# Substitutions in a minibinder against a bacterial gamma-glutamylcyclotransferase

Target: MQARSRVIMRVLYFAYGSNMSSERLRSRISFMQIISRALLKDWKVVFNKRSNDGSGKANLVESPGAVTWGVLYEIDVQDLDTLDKIEAGYEHTTVRIWTPDGNVVEAVTYISENLTDDPRAYKWYKELILSGARENNLPQDYIAYLEELPVKPNSDSETAG

Starting minibinder: MKKEISEETVIEAVELLLDNDFRVILARPVYVGANKSKYGYYAWVAPKDSTSKKDEGKFNLYDAQYIQSDDLQEIYEFIKEKLLQ

The two are predicted to dock like this:
């Protein structure tokens, strides 16, 4: 008899930053399942969230006509508390996203009003985002947009964001 | 009088799907702010072998059947219908 994992009620989480890397997210929370890539309309991703390491981190800005692609995950509800701690300086909220099967769902995501005047990520952070985008086969024109986002030279220390 | 379906009853039904080689995503709403932020439940149900070559080892939405409802009775009936097939 094959033991199965316990089914518990879970929540939908939309990641558009470094947590699009499934390896990174799996290291931070206890349970996650990748559902699909997903589309958020009328928001664009920028690196304008202020970080204590001196860089900008990923954030969403309302931008009519723009799009943000990301990854939709299923996570445990108690991991939302964990993400709230990891995502210090962000607030969780809900957004409506389109899934590739033609459905619209509402998912938790993180947005910040703690902005920087220097909206440039460190290169290592942007590379994590690009890695997650490629892992999840986000559209190539969206990946090109991410590649063009400004970066600054890496610092002596790297921090999560 | 009327017995409302609990989350635990739906979870038990999902466990039966898993025992019968289905793959299941079952998600509850996250309450955020006012009542308008309160969302219903989502379920995708696909057979265990329903993967594309590119999505091997991942959930395949295209082979899945989907429901969204704030009524757990509707979710439960959806799950039971899959067990009869």
């Amino acid at each position: 008899m094959q033991a199965r994992s316990r089914v518990i009620m879970r929540v939908l989480y939309f990641a558009y930053g470094s947590n699009m890397s499934s390896e990174r997210l799996r290291s931070r929370i206890s349970f996650m399942q990748i559902i699909s890539r997903a589309l958020l309309k009328d928001w664009k991703v920028v690196f304008n969230k202020r970080s204590n390491d001196g860089s900008g981190k990923a954030n969403l800005v309302e931008s009519p006509g723009a799009v943000t692609w990301g990854v939709l995950y299923e996570i445990d509800v108690q991991d939302l508390d964990t993400l709230d701690k990891i995502e210090a300086g962000y607030e969780h909220t809900t957004v409506r996203i389109w899934t590739p099967d033609g459905n619209v769902v509402e998912a938790v995501t993180y947005i910040s009003e703690n902005l920087t005047d220097d909206p440039r990520a460190y290169k290592w952070y942007k590379e994590l985002i690009l890695s997650g985008a490629r892992e999840n086969n986000l559209p190539q024109d969206y990946i090109a947009y991410l590649e063009e986002l400004p970066v600054k030279p890496n610092s002596d220390s790297e921090t999560a964001g | 009088m009327k017995k409302e379906i609990s989350e635990e009853t739906v979870i038990e039904a999902v466990e039966l799907l898993l025992d019968n080689d289905f793959r299941v995503i079952l998600a509850r709403p996250v309450y955020v702010g006012a009542n308008k932020s309160k969302y219903g439940y989502y379920a995708w149900v696909a057979p265990k072998d329903s993967t594309s070559k590119k999505d091997e080892g991942k959930f395949n939405l295209y082979d899945a059947q989907y429901i969204q409802s704030d009524d757990l009775q509707e979710i439960y009936e959806f799950i039971k219908e899959k067990l009869l097939q």

Every structure and binding outcome described here was computed, not measured.

## Step 1: p.Tyr31Phe, p.Tyr42Arg and p.Tyr66Ser

On the binder's strands, Tyr42 lay against target Leu12 and Val105 and hydrogen-bonded to the Glu106 backbone, while Tyr66 touched target Asn103. Binder loop residue Tyr31 had no steady contact.

The calculation strongly disfavored the trio and found no reliable binding arrangement. Removing two rings probably left a largely nonpolar patch poorly covered.

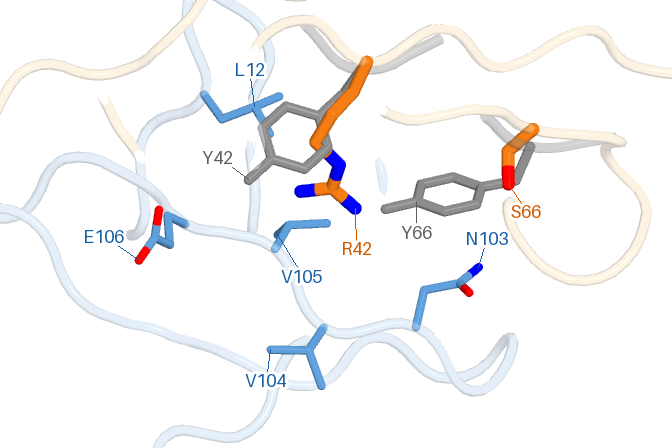
p.Tyr42Arg and p.Tyr66Ser overlaid on the earlier pose near target Leu12, Asn103 and Val105, with old side chains gray, new ones orange and target residues blue. Only one of the repeated predictions is pictured each time, with dashes for its possible hydrogen bonds; only those that persist from model to model count as bonds in the text.

## Step 2: p.Glu15Ser, p.Tyr42Asp and p.Leu61Val

Glu15, in the binder's first helix, touched target Val7 and formed salt bridges with Arg4 and Arg6. Binder loop residue Leu61 met target Ile35 and Asp101, and Tyr42 covered target Leu12 and Val105.

Binding was predicted to be much weaker, with no dependable placement. All three side chains shrank, and burying an aspartate against hydrophobic residues would likely be costly.

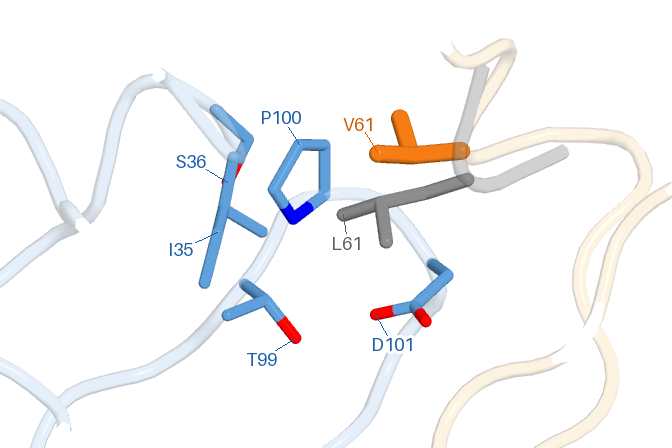
p.Leu61Val overlaid on the earlier pose beside target Ile35 and Asp101.

## Step 3: p.Ile25Asp, p.Leu26His and p.Ala27Met

Along the binder's first strand, Ile25 contacted target Ile35 and Glu74, Leu26 met target Met9, and Ala27 sat against target Val11 and Leu12.

This set was computed to be highly unfavorable, leaving the complex uncertain. Aspartate may have repelled target Glu74, and methionine may have overfilled the alanine's space.

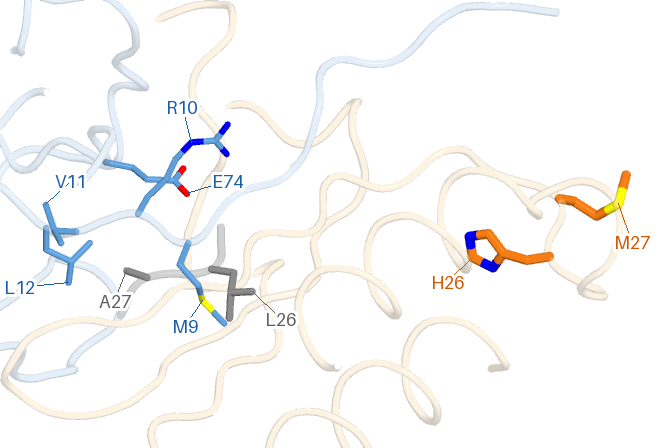
p.Leu26His and p.Ala27Met overlaid on the earlier pose near target Met9, Val11 and Leu12.

## Step 4: p.Leu18Phe and p.Tyr41Val

The binder's helical Leu18 grazed target Val7, and Tyr41, on its second strand, rested against target Met9.

The pair was predicted to bind far more weakly and could not be positioned with confidence. Valine plausibly lacked the reach to cover Met9, though phenylalanine could also have crowded the helix.

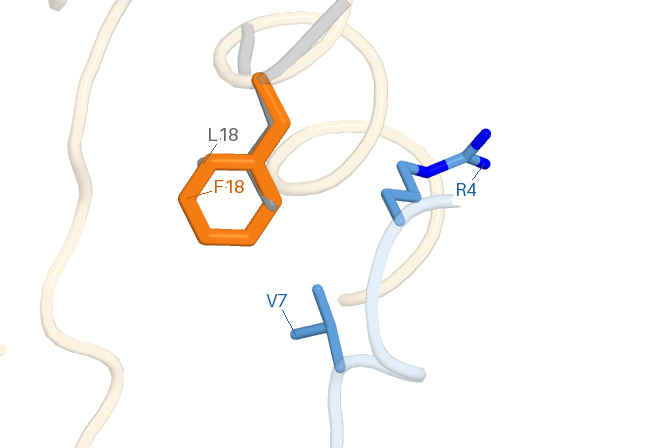
p.Leu18Phe overlaid on the earlier pose near target Arg4 and Val7.

## Step 5: p.Ile25Glu, p.Leu26Met and p.Leu61Met

Binder Ile25 bordered target Ile35 and Glu74, Leu26 touched target Met9, and Leu61 met target Ile35 and Asp101.

The calculation heavily disfavored this variant, giving no trustworthy complex. An acid beside target Glu74 was again a suspect, although the flexible methionines may also have fitted worse than branched leucines.

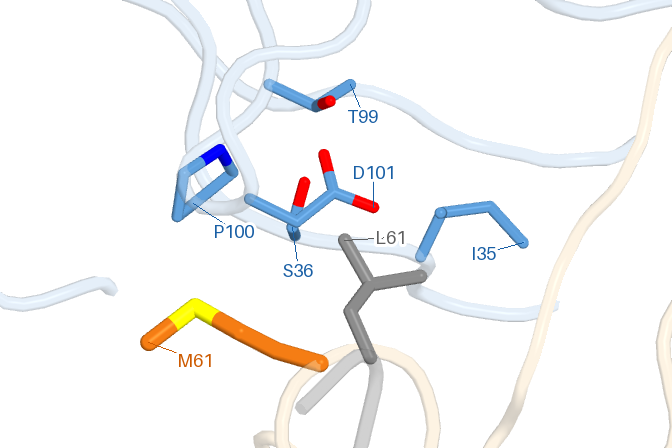
p.Leu61Met with target Ile35, Pro100 and Asp101.

## Step 6: p.Glu7Trp and p.Ile25Gln

Glu7, in the binder's first helix, leaned on target Met9, while Ile25 adjoined target Ile35 and Glu74.

Predicted binding was much weaker, and the arrangement was unresolved. Glutamine is neutral, so lost hydrophobic contact with target Ile35 would explain all three Ile25 variants better than repulsion alone. The bulky tryptophan might also have contributed.

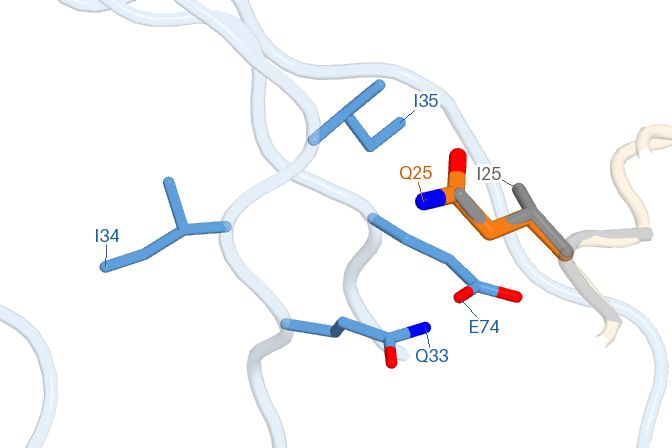
p.Ile25Gln overlaid on the earlier pose near target Ile35 and Glu74.

## Step 7: p.Arg28Trp, p.Tyr39Lys and p.Trp44Ile

Binder Arg28 touched target Met9 and paired backbones with Arg10. Binder loop residue Tyr39 contacted target Glu106. Trp44, on the second strand, covered target Leu12 and Val105 and hydrogen-bonded to Asp101.

These substitutions were computed to be very unfavorable, with no convincing docking. Isoleucine offers neither tryptophan's broad face nor its hydrogen-bond donor, one plausible cause. The starting design remained the current lead.

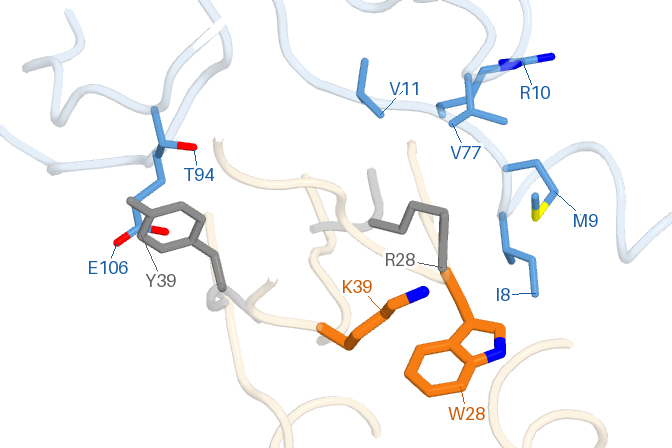
p.Arg28Trp and p.Tyr39Lys with target Met9, Arg10 and Glu106.

## Step 8: p.Lys58Ile, p.Tyr66Phe and p.Gln68Lys

Binder loop residue Lys58 touched target Ile34. On the binder's third strand, Tyr66 met target Asn103, and Gln68 had no consistent partner.

The calculation favored the combination, which became the current lead. Ile58 kept the Ile34 contact, Phe66 reached target Val105 as well as Asn103, and Lys68 hydrogen-bonded to the target's Val104 backbone. Better nonpolar matching and the added bond may both have helped.

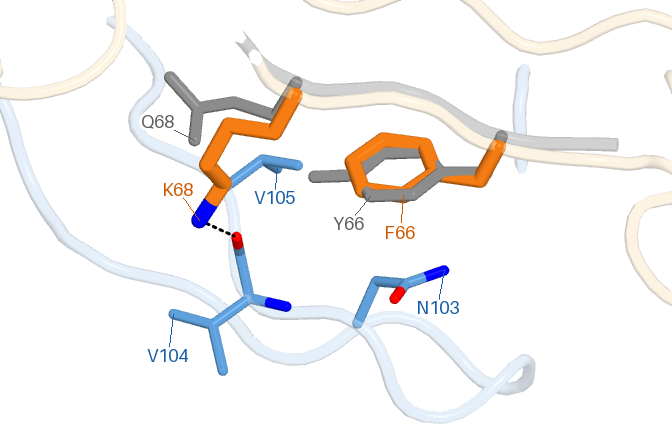
p.Tyr66Phe and p.Gln68Lys beside target Asn103, Val104 and Val105.

## Step 9: p.Ala43Leu, p.Trp44Phe and p.Asp71Asn

In the current lead, Trp44 hydrogen-bonded to target Asp101 and touched Val105. Binder Ala43, on the second strand, and Asp71, in a loop, made no lasting target contacts.

The variant was predicted to bind much more weakly. None of the new residues engaged the target steadily, although binder Ala27 gained contact with target Arg10. Phenylalanine is smaller than tryptophan and lacks its ring NH, which probably accounted for the lost contacts.

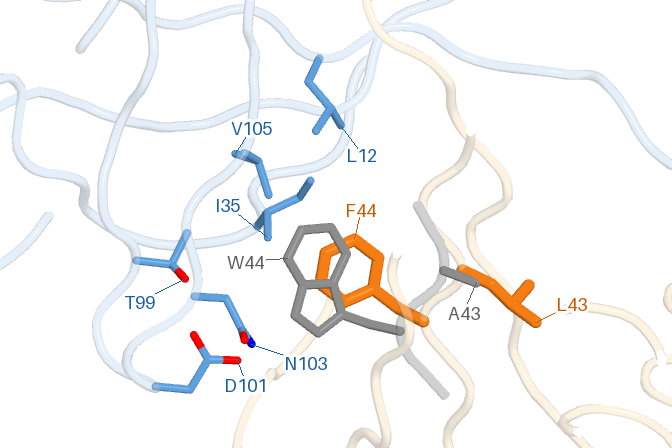
p.Trp44Phe and p.Ala43Leu near target Leu12, Asp101 and Val105.

## Step 10: p.Glu15Ala and p.Arg28Pro

Binder Glu15 now touched only target Val7, while Arg28 contacted target Met9 and paired with the Arg10 backbone.

The pair was strongly disfavored by the calculation. Ala15 lost its contact, and Pro28 touched target Arg10 without the hydrogen bond. Binder Val30 and Tyr41 also lost target Val11 and Met9, respectively. Proline has no backbone NH and suits strands poorly, so it likely disturbed the pairing.

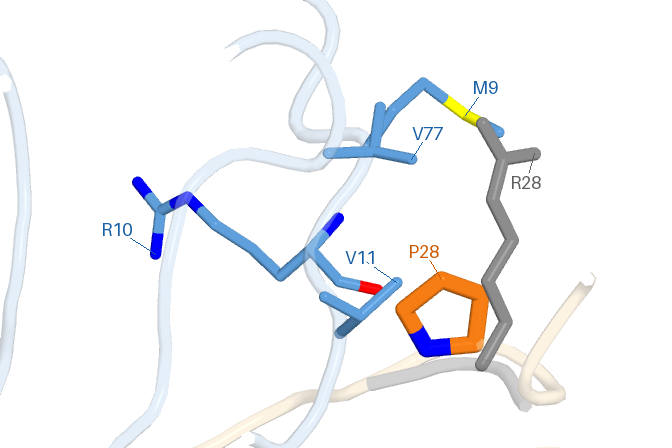
p.Arg28Pro with target Met9, Arg10 and Val11.

## Step 11: p.Val14Ala and p.Pro29Ser

The binder's helical Val14 had no steady contact in the current lead, and its loop residue Pro29 only brushed target Glu106.

This design was predicted to bind more tightly and took over as the current lead. Ala14 and binder Leu26 both gained contact with target Val7, Ser29 still only brushed Glu106, and binder Ile58 lost target Ile34. The smaller alanine perhaps let Val7 settle closer, though serine may also have relaxed the loop.

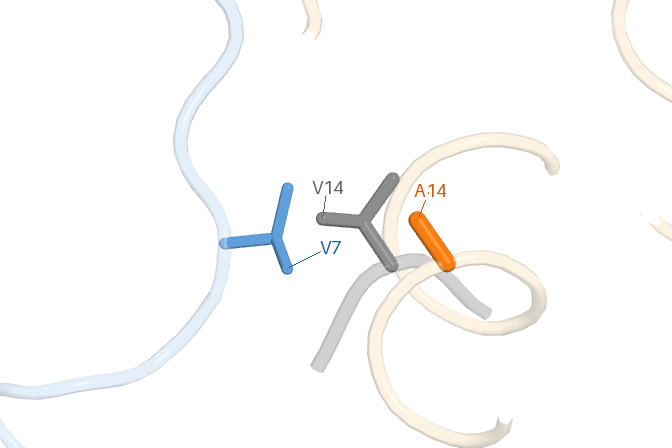
p.Val14Ala beside target Val7.

## Step 12: p.Leu18Ile, p.Tyr42His and p.Ala43Leu

Binder Leu18 touched target Val7. Tyr42 covered target Leu12 and Val105 and bonded to the Glu106 backbone, while Ala43 had no regular partner.

The set was computed to be favorable, and all three substitutions joined the current lead. Ile18 retained Val7, and His42 kept tyrosine's interactions while also resting against Glu106. Binder Glu15 gained a hydrogen bond to the target's Val7 backbone, and Ala27 gained target Arg10 and Val11.

Unlike arginine or aspartate, histidine preserved an aromatic ring, which may explain its fit. Leu43 made no steady contact, but its acceptance here suggested that it was not the main problem in step 9.

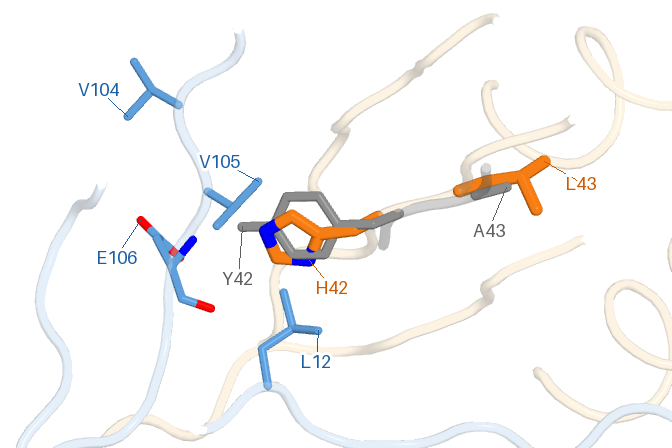
p.Tyr42His and p.Ala43Leu near target Leu12, Val105 and Glu106.

## Step 13: p.Leu26Asn, p.Tyr31Lys and p.Asp55Ile

Binder Leu26 now contacted target Val7 and Met9 and paired backbones with Arg10. In the binder's loops, Tyr31 touched and hydrogen-bonded to target Glu106, and Asp55 skimmed target Ile34.

The calculation sharply disfavored the variant, and its placement was unreliable. Polar asparagine was probably a poor partner for Val7 and Met9, and lysine may not have reproduced the tyrosine's fit.

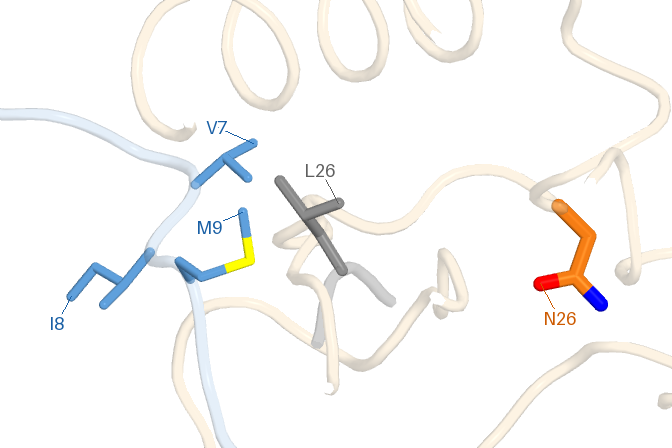
p.Leu26Asn overlaid on the earlier pose near target Val7 and Met9.

## Step 14: p.Glu15Tyr, p.Tyr31Leu and p.Leu61Ser

Binder Glu15 lay against target Arg6 and Val7, bonding to the latter's backbone. Tyr31 bonded to target Glu106, and Leu61 met target Ile35 and Asp101.

Much weaker binding was predicted, without a credible complex. Losing an acid beside an arginine, a hydroxyl beside a glutamate, or a hydrophobic group beside an isoleucine could each have mattered.

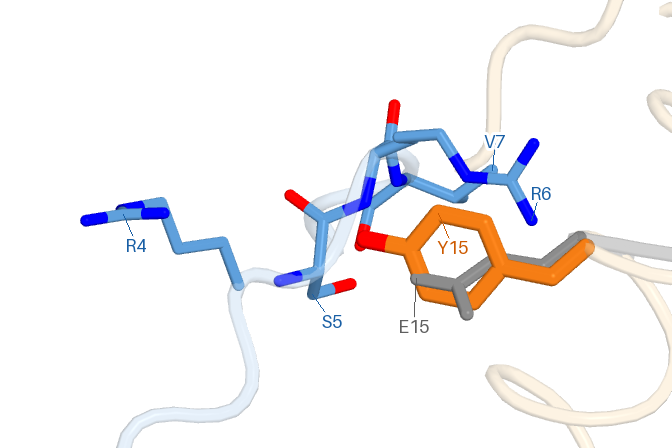
p.Glu15Tyr overlaid on the earlier pose near target Arg6 and Val7.

## Step 15: p.Glu7Leu, p.Glu15Ile and p.Arg28Ala

Binder Glu7 and Arg28 both touched target Met9, with Arg28 also pairing with the Arg10 backbone. Glu15 engaged target Arg6 and Val7.

The trio was computed to be markedly unfavorable, and no firm arrangement emerged. Isoleucine could not replace glutamate's hydrogen bond, and alanine probably left Met9 less covered.

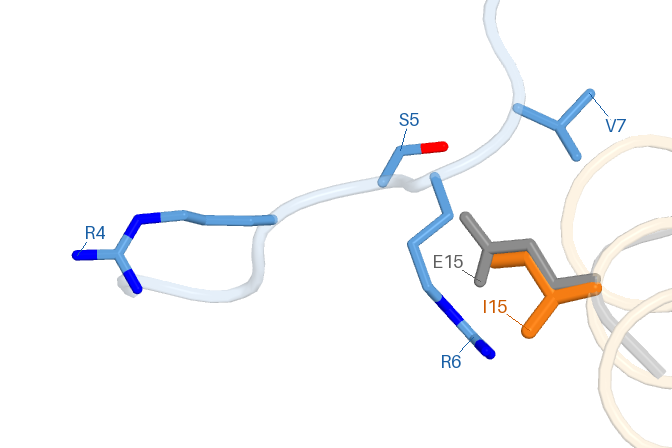
p.Glu15Ile overlaid on the earlier pose near target Arg4, Arg6 and Val7.

## Step 16: p.Glu7Asp, p.Arg28Asp and p.Leu61Thr

The binder's Glu7 and Arg28 both leaned on target Met9, while Leu61 contacted target Ile35 and Asp101.

This variant was predicted to bind far more weakly, with its position in doubt. Short, polar replacements likely supplied too little nonpolar surface for Met9 and Ile35.

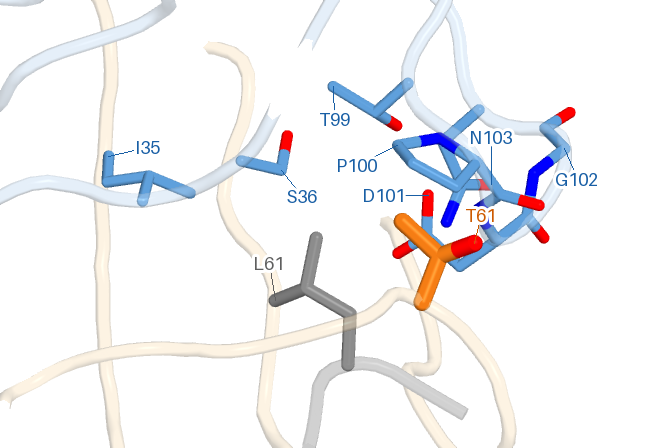
p.Leu61Thr overlaid on the earlier pose near target Ile35, Pro100 and Asp101.

## What the target wants from a binder

The best design came from step 12 and carried the substitutions of steps 8, 11 and 12. The calculation strongly favored it over the start and modelled its interface confidently.

Final minibinder: MKKEISEETVIEAAELLIDNDFRVILARSVYVGANKSKYGYHLWVAPKDSTSKKDEGIFNLYDAQFIKSDDLQEIYEFIKEKLLQ

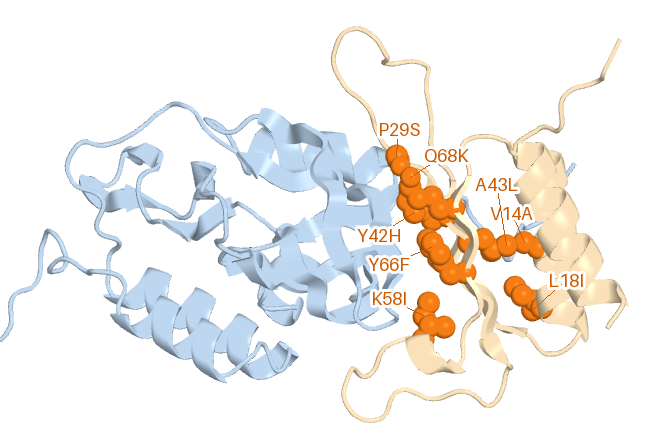
The final complex, with the target pale blue, the binder pale orange and side chains that differ from the start as orange spheres.

Because substitutions always came in groups, individual preferences remain inferences. The predictions favor backbone pairing of binder Leu26 and Arg28 with target Arg10, and a small Ala27 against target Val11 and Leu12. They favor surrounding target Val7 with binder Ile11, Ala14, Ile18 and Leu26, with Glu15 bonding to its backbone. Target Met9 appears best covered by binder Glu7, Leu26, Arg28 and Tyr41.

Around target Leu12 and Val105, the predictions favor rings: binder His42, Phe66 and Trp44, whose NH can bond to target Asp101. Target Ile35 appears to want branched hydrophobic partners, binder Ile25 and Leu61. Target Glu106 suits hydrogen-bond donors and positive charge, supplied by binder Ser29, Tyr31 and Lys68, the last forming a salt bridge in the final model.

The predictions argue against polar residues at binder positions 25 and 26, proline in the pairing strand, loss of the rings at 41, 42 or 66, and replacement of Glu15, Trp44 or Leu61.